# Nanobody variants against a streptococcal GNAT acetyltransferase

The target is a GNAT domain acetyltransferase from Streptococcus, or possibly one domain of it.

Target sequence: MVTITFDKSQNRSVAHDMTTEIGECTFVAKGNVWTINHTFVDKAYGGQGIARQLVDKIADHARLEGIKLAATCPYVVNLFDKTSDFDDVLAD

Starting nanobody, numbered sequentially along the chain: QLQLVESGGGLVQAGGSLRLSCTASGSTYLMGWFRQGPGKEREFVAYIRVGDGSTHYADSVKGRFTISRDNAKNTLYLQMNSLKSEDTAVYYCAAASDRSKGYGVWGKGTRVTVSS

A model of the two together, with the target as the first chain:
Amino acid sequence: MVTITFDKSQNRSVAHDMTTEIGECTFVAKGNVWTINHTFVDKAYGGQGIARQLVDKIADHARLEGIKLAATCPYVVNLFDKTSDFDDVLAD
Amino acid sequence: QLQLVESGGGLVQAGGSLRLSCTASGSTYLMGWFRQGPGKEREFVAYIRVGDGSTHYADSVKGRFTISRDNAKNTLYLQMNSLKSEDTAVYYCAAASDRSKGYGVWGKGTRVTVSS
């Protein structure tokens, strides 16, 4: 069972299979913007939607904190371009 | 200055339906629903963009909840169908007054309890 948690102290969301870390999504915080710069999921866990869940977790916390999102990570840049699901928090 | 007032919470049986309302006292760009269950952090439920009506839902409520807005009454709704015990929470209305900011205005919440 994969769980997704948010770790504000490390500026990332993290995926675990029980006690084993198997993925992360990180950001750099500047002012009221978080810029997502890295997304990783262990190859053995590919195709399970974990990368999307990692981004969703960051977006949920950005909403709660009044934060806008940007991206430099290619996966997230493409995700933000192809869906409107994050339009409430996208930075311009 | 912008104020948000929720209503419509209550006790409902699992499998039932309930409709929440949130009235805004001024202009909004975005409106959304959030919730906080017992012992949990507050979480996103759904949002609507006022200008074009586009919506997005958390996966846990997709297909069961519908967000909508009455522009004339400046009122946001959340129609909750097929309710589960996991939906028990205080539900909060939130708004962004302009494009450049996140959700900065919050209501006081309305309690929903789903009994089995």
């Amino acid at each position: 069972m994969v769980t997704i948690t948010f770790d504000k102290s490390q500026n990332r969301s993290v995926a675990h299979d029980m006690t084993t870390e198997i993925g992360e999504c990180t950001f750099v915080a500047k002012g009221n913007v978080w810029t997502i710069n890295h997304t990783f999921v262990d190859k053995a866990y590919g195709g399970q939607g974990i990368a999307r869940q990692l981004v969703d977790k960051i977006a949920d916390h950005a909403r709660l904190e009044g934060i806008k999102l940007a991206a430099t990570c290619p996966y997230v840049v493409n995700l933000f371009d192809k869906t409107s699901d994050f339009d409430d928090v996208l930075a311009d | 200055q912008l104020q948000l007032v929720e209503s419509g919470g209550g006790l409902v049986q699992a499998g039932g339906s309930l409709r929440l309302s949130c009235t805004a006292s001024g202009s909004t760009y975005l409106m959304g629903w959030f919730r906080q269950g017992p012992g949990k952090e507050r979480e996103f439920v759904a949002y609507i963009r006022v200008g074009d009506g586009s919506t997005h839902y958390a996966d846990s409520v997709k297909g069961r909840f519908t967000i909508s807005r009455d522009n004339a009454k400046n009122t946001l709704y959340l129609q909750m169908n097929s309710l589960k015990s996991e939906d028990t929470a205080v539900y909060y209305c939130a708004a962004a007054s302009d494009r450049s900011k996140g959700y900065g205005v919050w209501g006081k919440g309305t309690r929903v309890t789903v009994s089995s």

All structures and effects described here are computed predictions, and none has been confirmed by experiment.

## 1. H56K

The H56K mutant is predicted to bind the target about as well as the starting design. Binder H56 rests against target D85 and hydrogen bonds to it, whereas lysine makes both kinds of contact with neighbouring S84. The backbone of binder S100 also gains a hydrogen bond to target N32. The exchange seems to be an even one, and the starting design remains the running best.

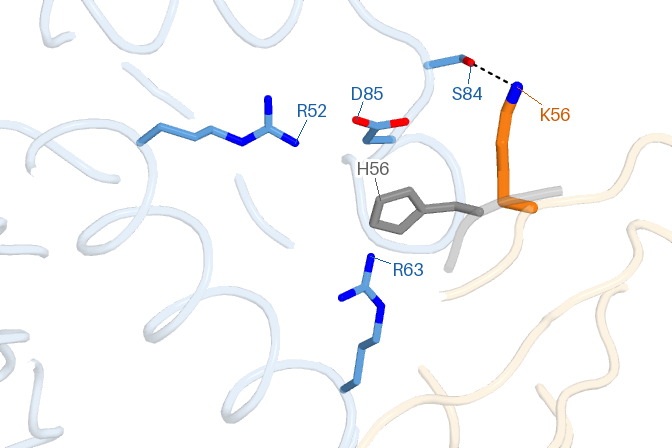
H56K, with the old side chain in gray, the new one in orange, and target R52, R63, S84 and D85 in blue. Throughout, dashed lines are the polar contacts of just the one model drawn; the text goes by what most predictions agree on, which may be fewer bonds.

## 2. G102T

On this prediction, G102T would make binding weaker. Binder G102 only grazes target G66 and K68, and with threonine there the nanobody cannot be placed reliably. A branched side chain may need more room than this spot offers, so glycine stays.

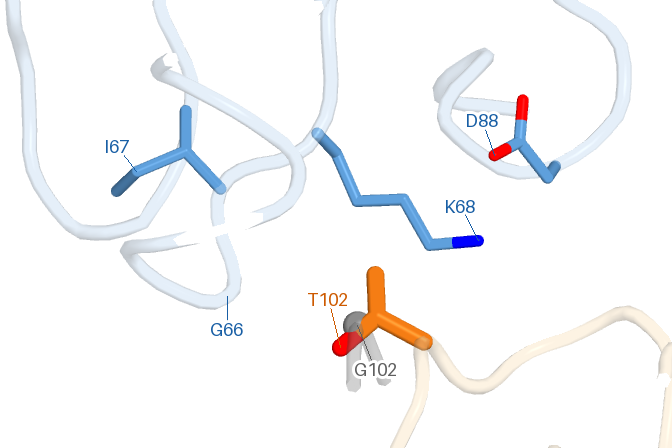
G102T beside target G66, I67, K68 and D88.

## 3. Y47K

Consider Y47K. Relative to the running best, predicted affinity is sharply lowered. Binder Y47 lies against target D88 and hydrogen bonds to the backbone of target S84, while the lysine mutant has no dependable bound arrangement. A positive charge might seem suited to this aspartate-rich loop, but it apparently cannot stand in for the ring.

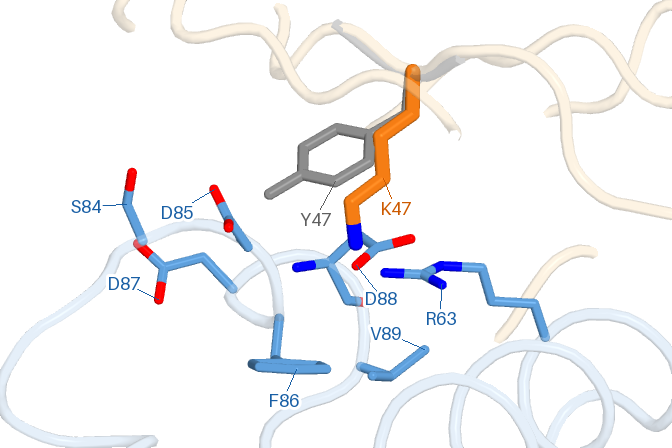
Y47K laid onto the earlier design's pose, with target R63 and S84 through V89.

## 4. Y47F

The Y47F mutant shows better predicted binding. Removing the hydroxyl gives up the hydrogen bond to the target S84 backbone, but the ring now lies against target D85 and D87 as well as D88. Broader packing along the loop seems to be worth more than that polar contact. Y47F is carried forward.

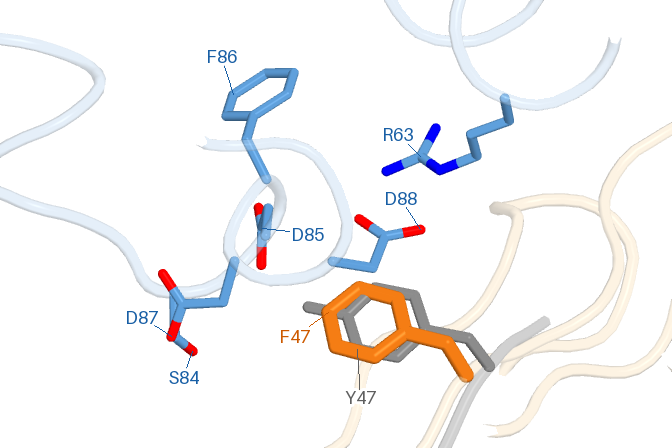
Y47F beside target R63 and S84 through D88.

## 5. S54P

Added to Y47F, S54P is predicted to improve binding again. Binder S54 has no consistent contact with the target, whereas proline rests on target S84. Its ring offers a small nonpolar surface and may also stiffen the binder loop that carries it. The running best becomes Y47F/S54P.

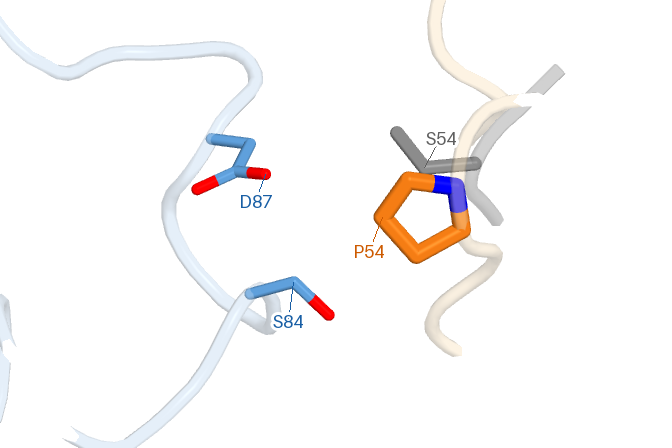
S54P beside target S84 and D87.

## 6. F47M

On this prediction, F47M would make binding much weaker. Where binder F47 spans target D85, D87 and D88, methionine keeps only D88, and binder R49 loses its salt bridge to target D87. Nonpolar character alone looks insufficient: a flat, rigid ring may also help hold neighbouring contacts in place.

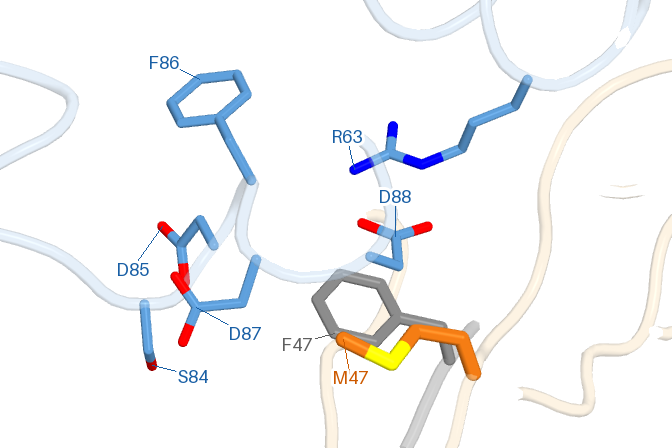
F47M with target R63 and S84 through D88.

## 7. Y103T

With Y103T, computed affinity falls far below that of the running best. Binder Y103 sits against target R63 and D88 and hydrogen bonds to D88. The threonine mutant yields no trustworthy model of the complex. Threonine keeps a hydroxyl, but is probably too short to put it in the same place or fill the space of the ring.

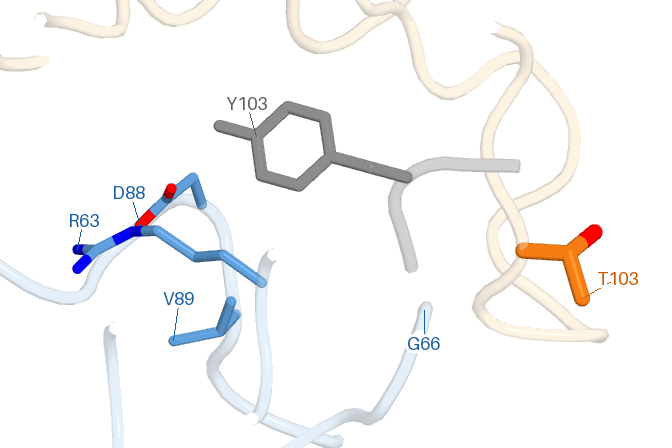
Y103T overlaid on the earlier design's pose, with target R63, G66, D88 and V89.

## 8. F47K

The F47K mutant shows much poorer predicted binding. It gives up the ring that covers target D85, D87 and D88, and the nanobody's placement becomes uncertain. Lysine therefore fares as badly alongside binder P54 as it does in the starting design, which suggests a mismatch with the site itself.

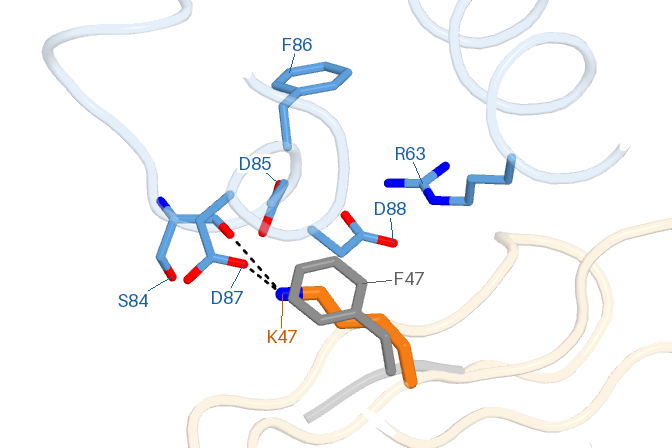
F47K beside target R63 and S84 through D88.

## 9. Y103R

The Y103R mutant is expected to bind the target far worse. Arginine could in principle pair with target D88, but no reliable complex emerges to show such a pairing. The tyrosine it replaces also touches target R63, so a positive side chain here might meet repulsion as well as attraction.

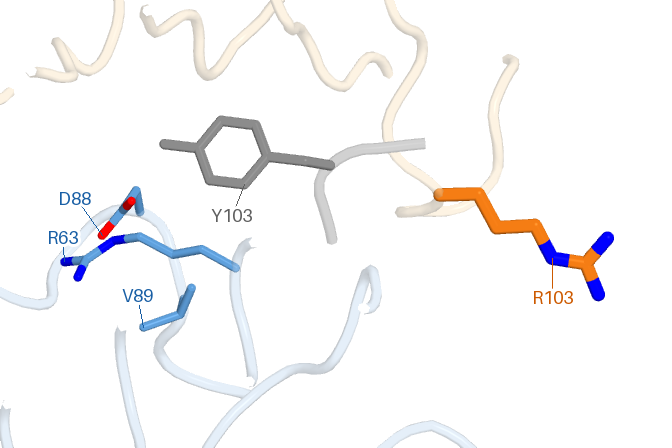
Y103R laid onto the earlier design's pose, with target R63, D88 and V89.

## 10. Y103N

On this prediction, Y103N would weaken binding greatly. The mutant has no well-defined position on the target, so its contacts cannot be read. Asparagine can donate a hydrogen bond, but it probably lacks the reach and surface that let tyrosine engage both target R63 and D88.

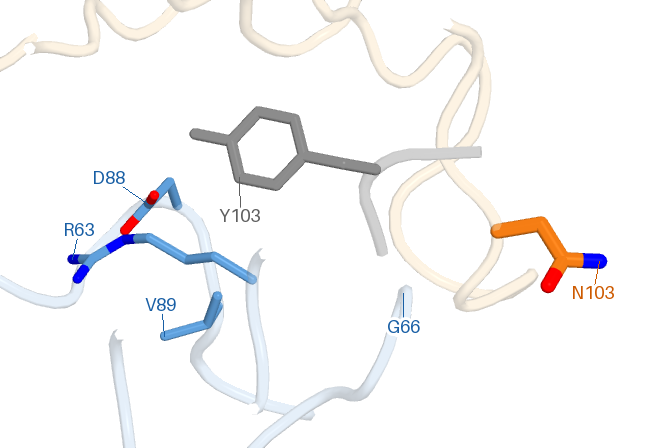
Y103N overlaid on the earlier design's pose, with target R63, G66, D88 and V89.

## 11. L30A

Consider L30A. Relative to the running best, predicted affinity is greatly raised. Alanine touches target D88 just as leucine does, and the new contacts appear elsewhere: binder F47 reaches target R63, binder P54 reaches target D87, and binder Y103 reaches target V89.

A plausible reading is that the bulkier leucine holds the surfaces slightly apart, and trimming it lets the nanobody settle closer. The running best becomes L30A/Y47F/S54P.

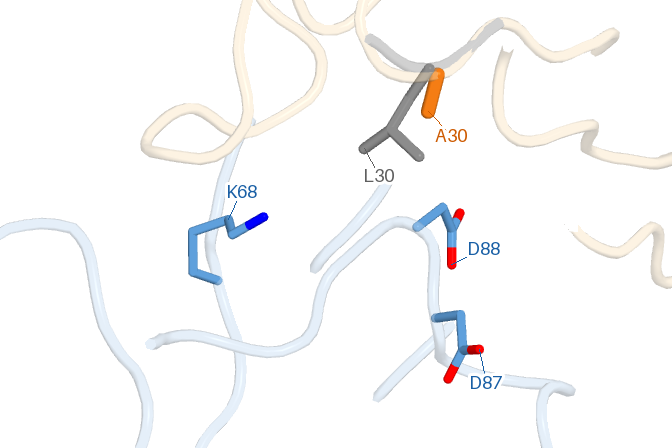
L30A beside target K68, D87 and D88.

## 12. Y29N

The Y29N mutant shows much poorer binding in the prediction. Binder Y29 only brushes target K68, D87 and D88, and asparagine makes no lasting contact. Such light contacts do not explain so large a loss. The ring may help shape its own binder loop, though that is conjecture.

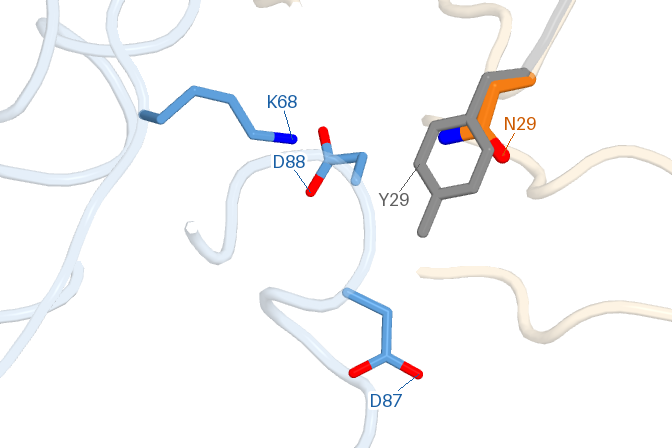
Y29N with target K68, D87 and D88.

## 13. Y103F

The Y103F mutant is predicted to bind far worse. In the running best, Y103 lies against target R63, D88 and V89 and hydrogen bonds to D88. Removing only its hydroxyl leaves no convincing bound arrangement, which points to that hydrogen bond as an anchor. The same replacement helps at binder position 47, where the hydroxyl's partner is the target backbone rather than a charged carboxylate.

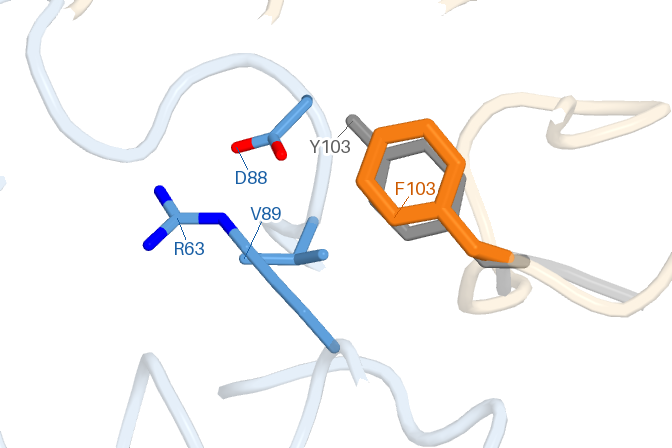
Y103F laid onto the earlier design's pose, with target R63, D88 and V89.

## 14. K101Q

On this prediction, K101Q would make little difference to binding. Lysine and glutamine each make only glancing contact with target K68. Removing a positive charge near that lysine brings no clear benefit, suggesting that this binder side chain contributes little. The running best keeps K101.

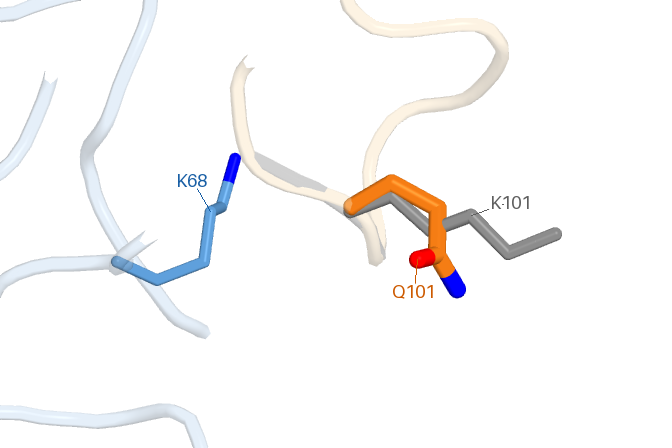
K101Q beside target K68.

## 15. G102S

With G102S, modelled affinity is lower than that of the running best. Binder G102 skims target G66, I67 and K68, while serine presses on G66 and hydrogen bonds to its backbone. The backbone of binder K101 also gains a hydrogen bond to target K68.

However, binder P54 loses target D87 and binder Y103 loses target V89, both contacts that come with L30A. Taken with G102T, this suggests that even a small side chain here disturbs how the nanobody sits.

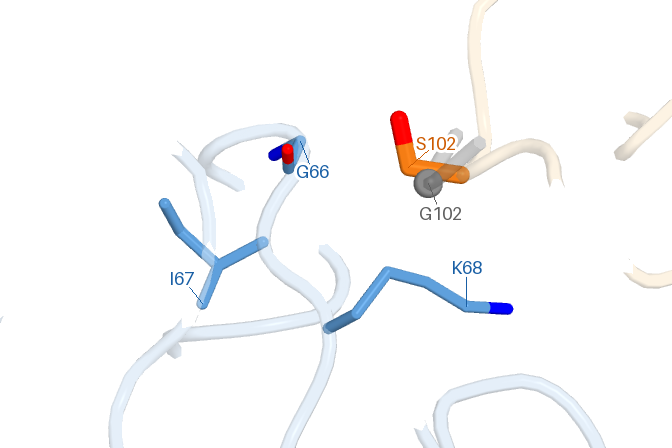
G102S with target G66, I67 and K68.

## 16. H56R

The H56R mutant shows much poorer predicted binding. Arginine stays against target D85 and replaces the histidine's hydrogen bond with salt bridges to target D56 and D85. It also brings its charge close to target R52 and R63, and binder F47 loses contact with target D87.

Repulsion and disturbed packing may outweigh the new salt bridges. Since lysine is tolerated here in the starting design, the trouble is more likely arginine's size and placement than positive charge as such.

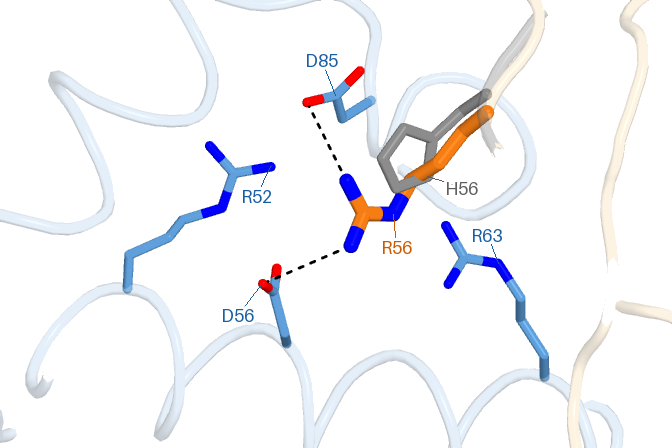
H56R among target R52, D56, R63 and D85.

## 17. F47H

The F47H mutant is computed to bind the target far worse. Histidine hydrogen bonds to target R63, D88 and the D85 backbone, but of phenylalanine's packing against R63, D85, D87 and D88, it retains only D88. Elsewhere, binder Y29 gains a hydrogen bond to the target D87 backbone and binder F44 meets target D60, while binder P54 loses target D87.

The added bonds apparently do not repay the lost packing, perhaps because polar groups must shed water to form them.

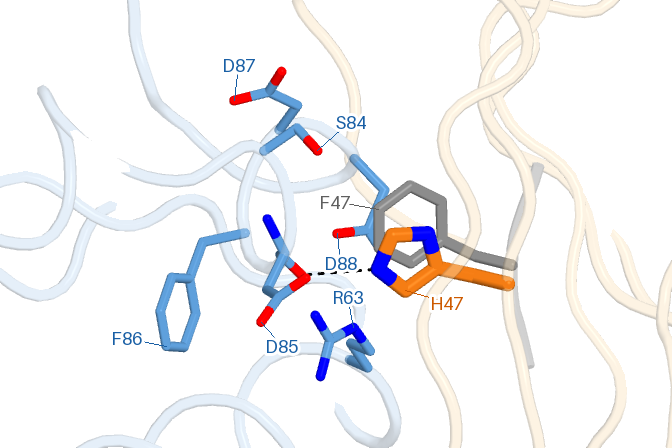
F47H beside target R63 and S84 through D88.

## 18. F47R

On this prediction, F47R would make binding much weaker. Arginine lies against target D88, forms a salt bridge with it, and hydrogen bonds to the backbone of target S84 and D85. It also sits near the like charge of target R63 and lacks the ring's broad packing. Binder A30 loses target D88, and binder P54 loses target D87. As with histidine, polar bonds seem a poor trade for close fit.

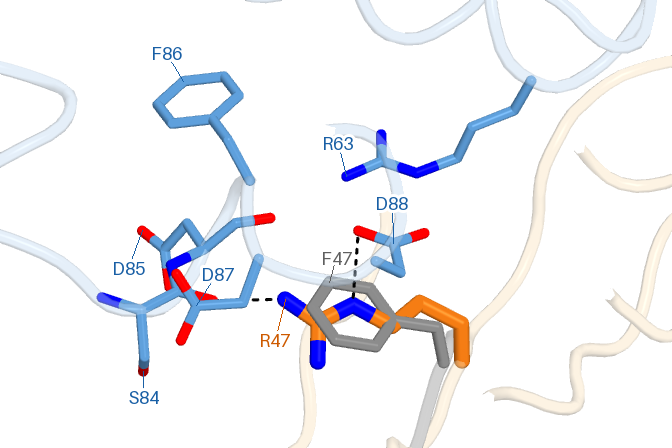
F47R with target R63 and S84 through D88.

## 19. H56Y

Consider H56Y. Relative to the running best, expected affinity is lowered. Tyrosine still rests on target D85, but its hydrogen bond goes to target R52 instead. The compact histidine may be better sized to engage the D85 loop, and binder H56 stays.

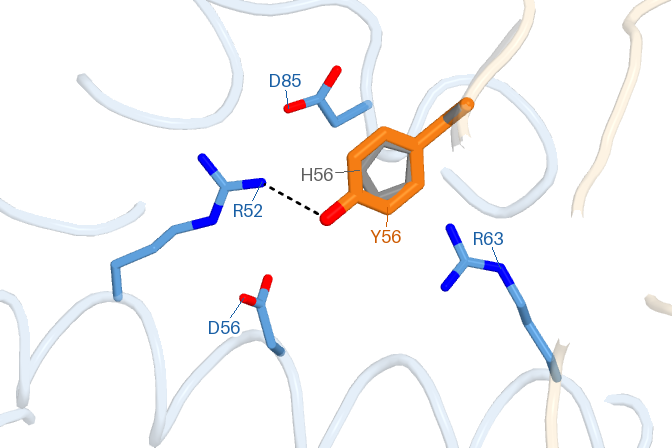
H56Y among target R52, D56, R63 and D85.

## The overall best and what the target wants

The best design of the series is L30A/Y47F/S54P, with a confidently modelled interface and far better predicted binding than the starting nanobody.

Its sequence: QLQLVESGGGLVQAGGSLRLSCTASGSTYAMGWFRQGPGKEREFVAFIRVGDGPTHYADSVKGRFTISRDNAKNTLYLQMNSLKSEDTAVYYCAAASDRSKGYGVWGKGTRVTVSS

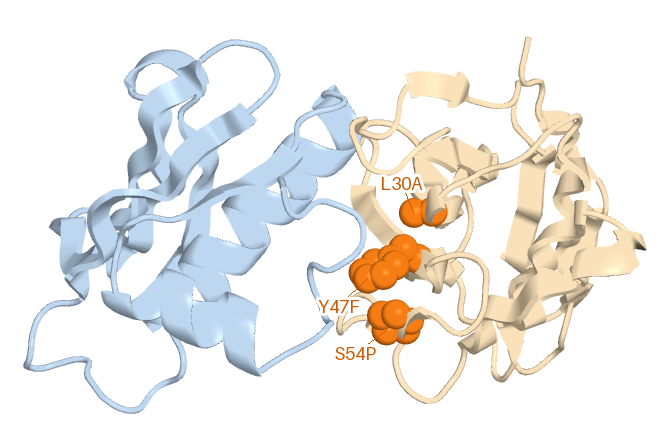
The whole final complex, with the target in pale blue, the binder in pale orange, and the L30A, Y47F and S54P side chains as orange spheres.

The predictions favor a binder that fits closely over the target's acidic loop from S84 to V89 and the adjacent helix residue R63. Two binder rings are central. Position 47 does best with phenylalanine, a nonpolar ring spanning target R63, D85, D87 and D88. Position 103 calls for tyrosine, which combines ring packing with a hydrogen bond to target D88.

Around them, the predictions favor compact binder residues: alanine at 30, proline at 54 and glycine at 102. Histidine suits binder position 56, with lysine comparable in the starting design. Binder Y29 is worth keeping despite its light contact, while position 101 accepts lysine or glutamine.

The modelled interface also includes binder F34, R42, F44 and W106 against the target helix at R63 and L64, and salt bridges from binder R49 and R99 to target D87 and D92, respectively. No mutant tests these positions, so their importance is unknown.

The predictions argue against replacing either central ring with a charged, flexible or smaller polar side chain, against bulk at binder positions 30 and 102, and against arginine or tyrosine at 56. Although the target loop is acidic, they favor preserving close packing over adding positive charge or hydrogen bonds at its expense.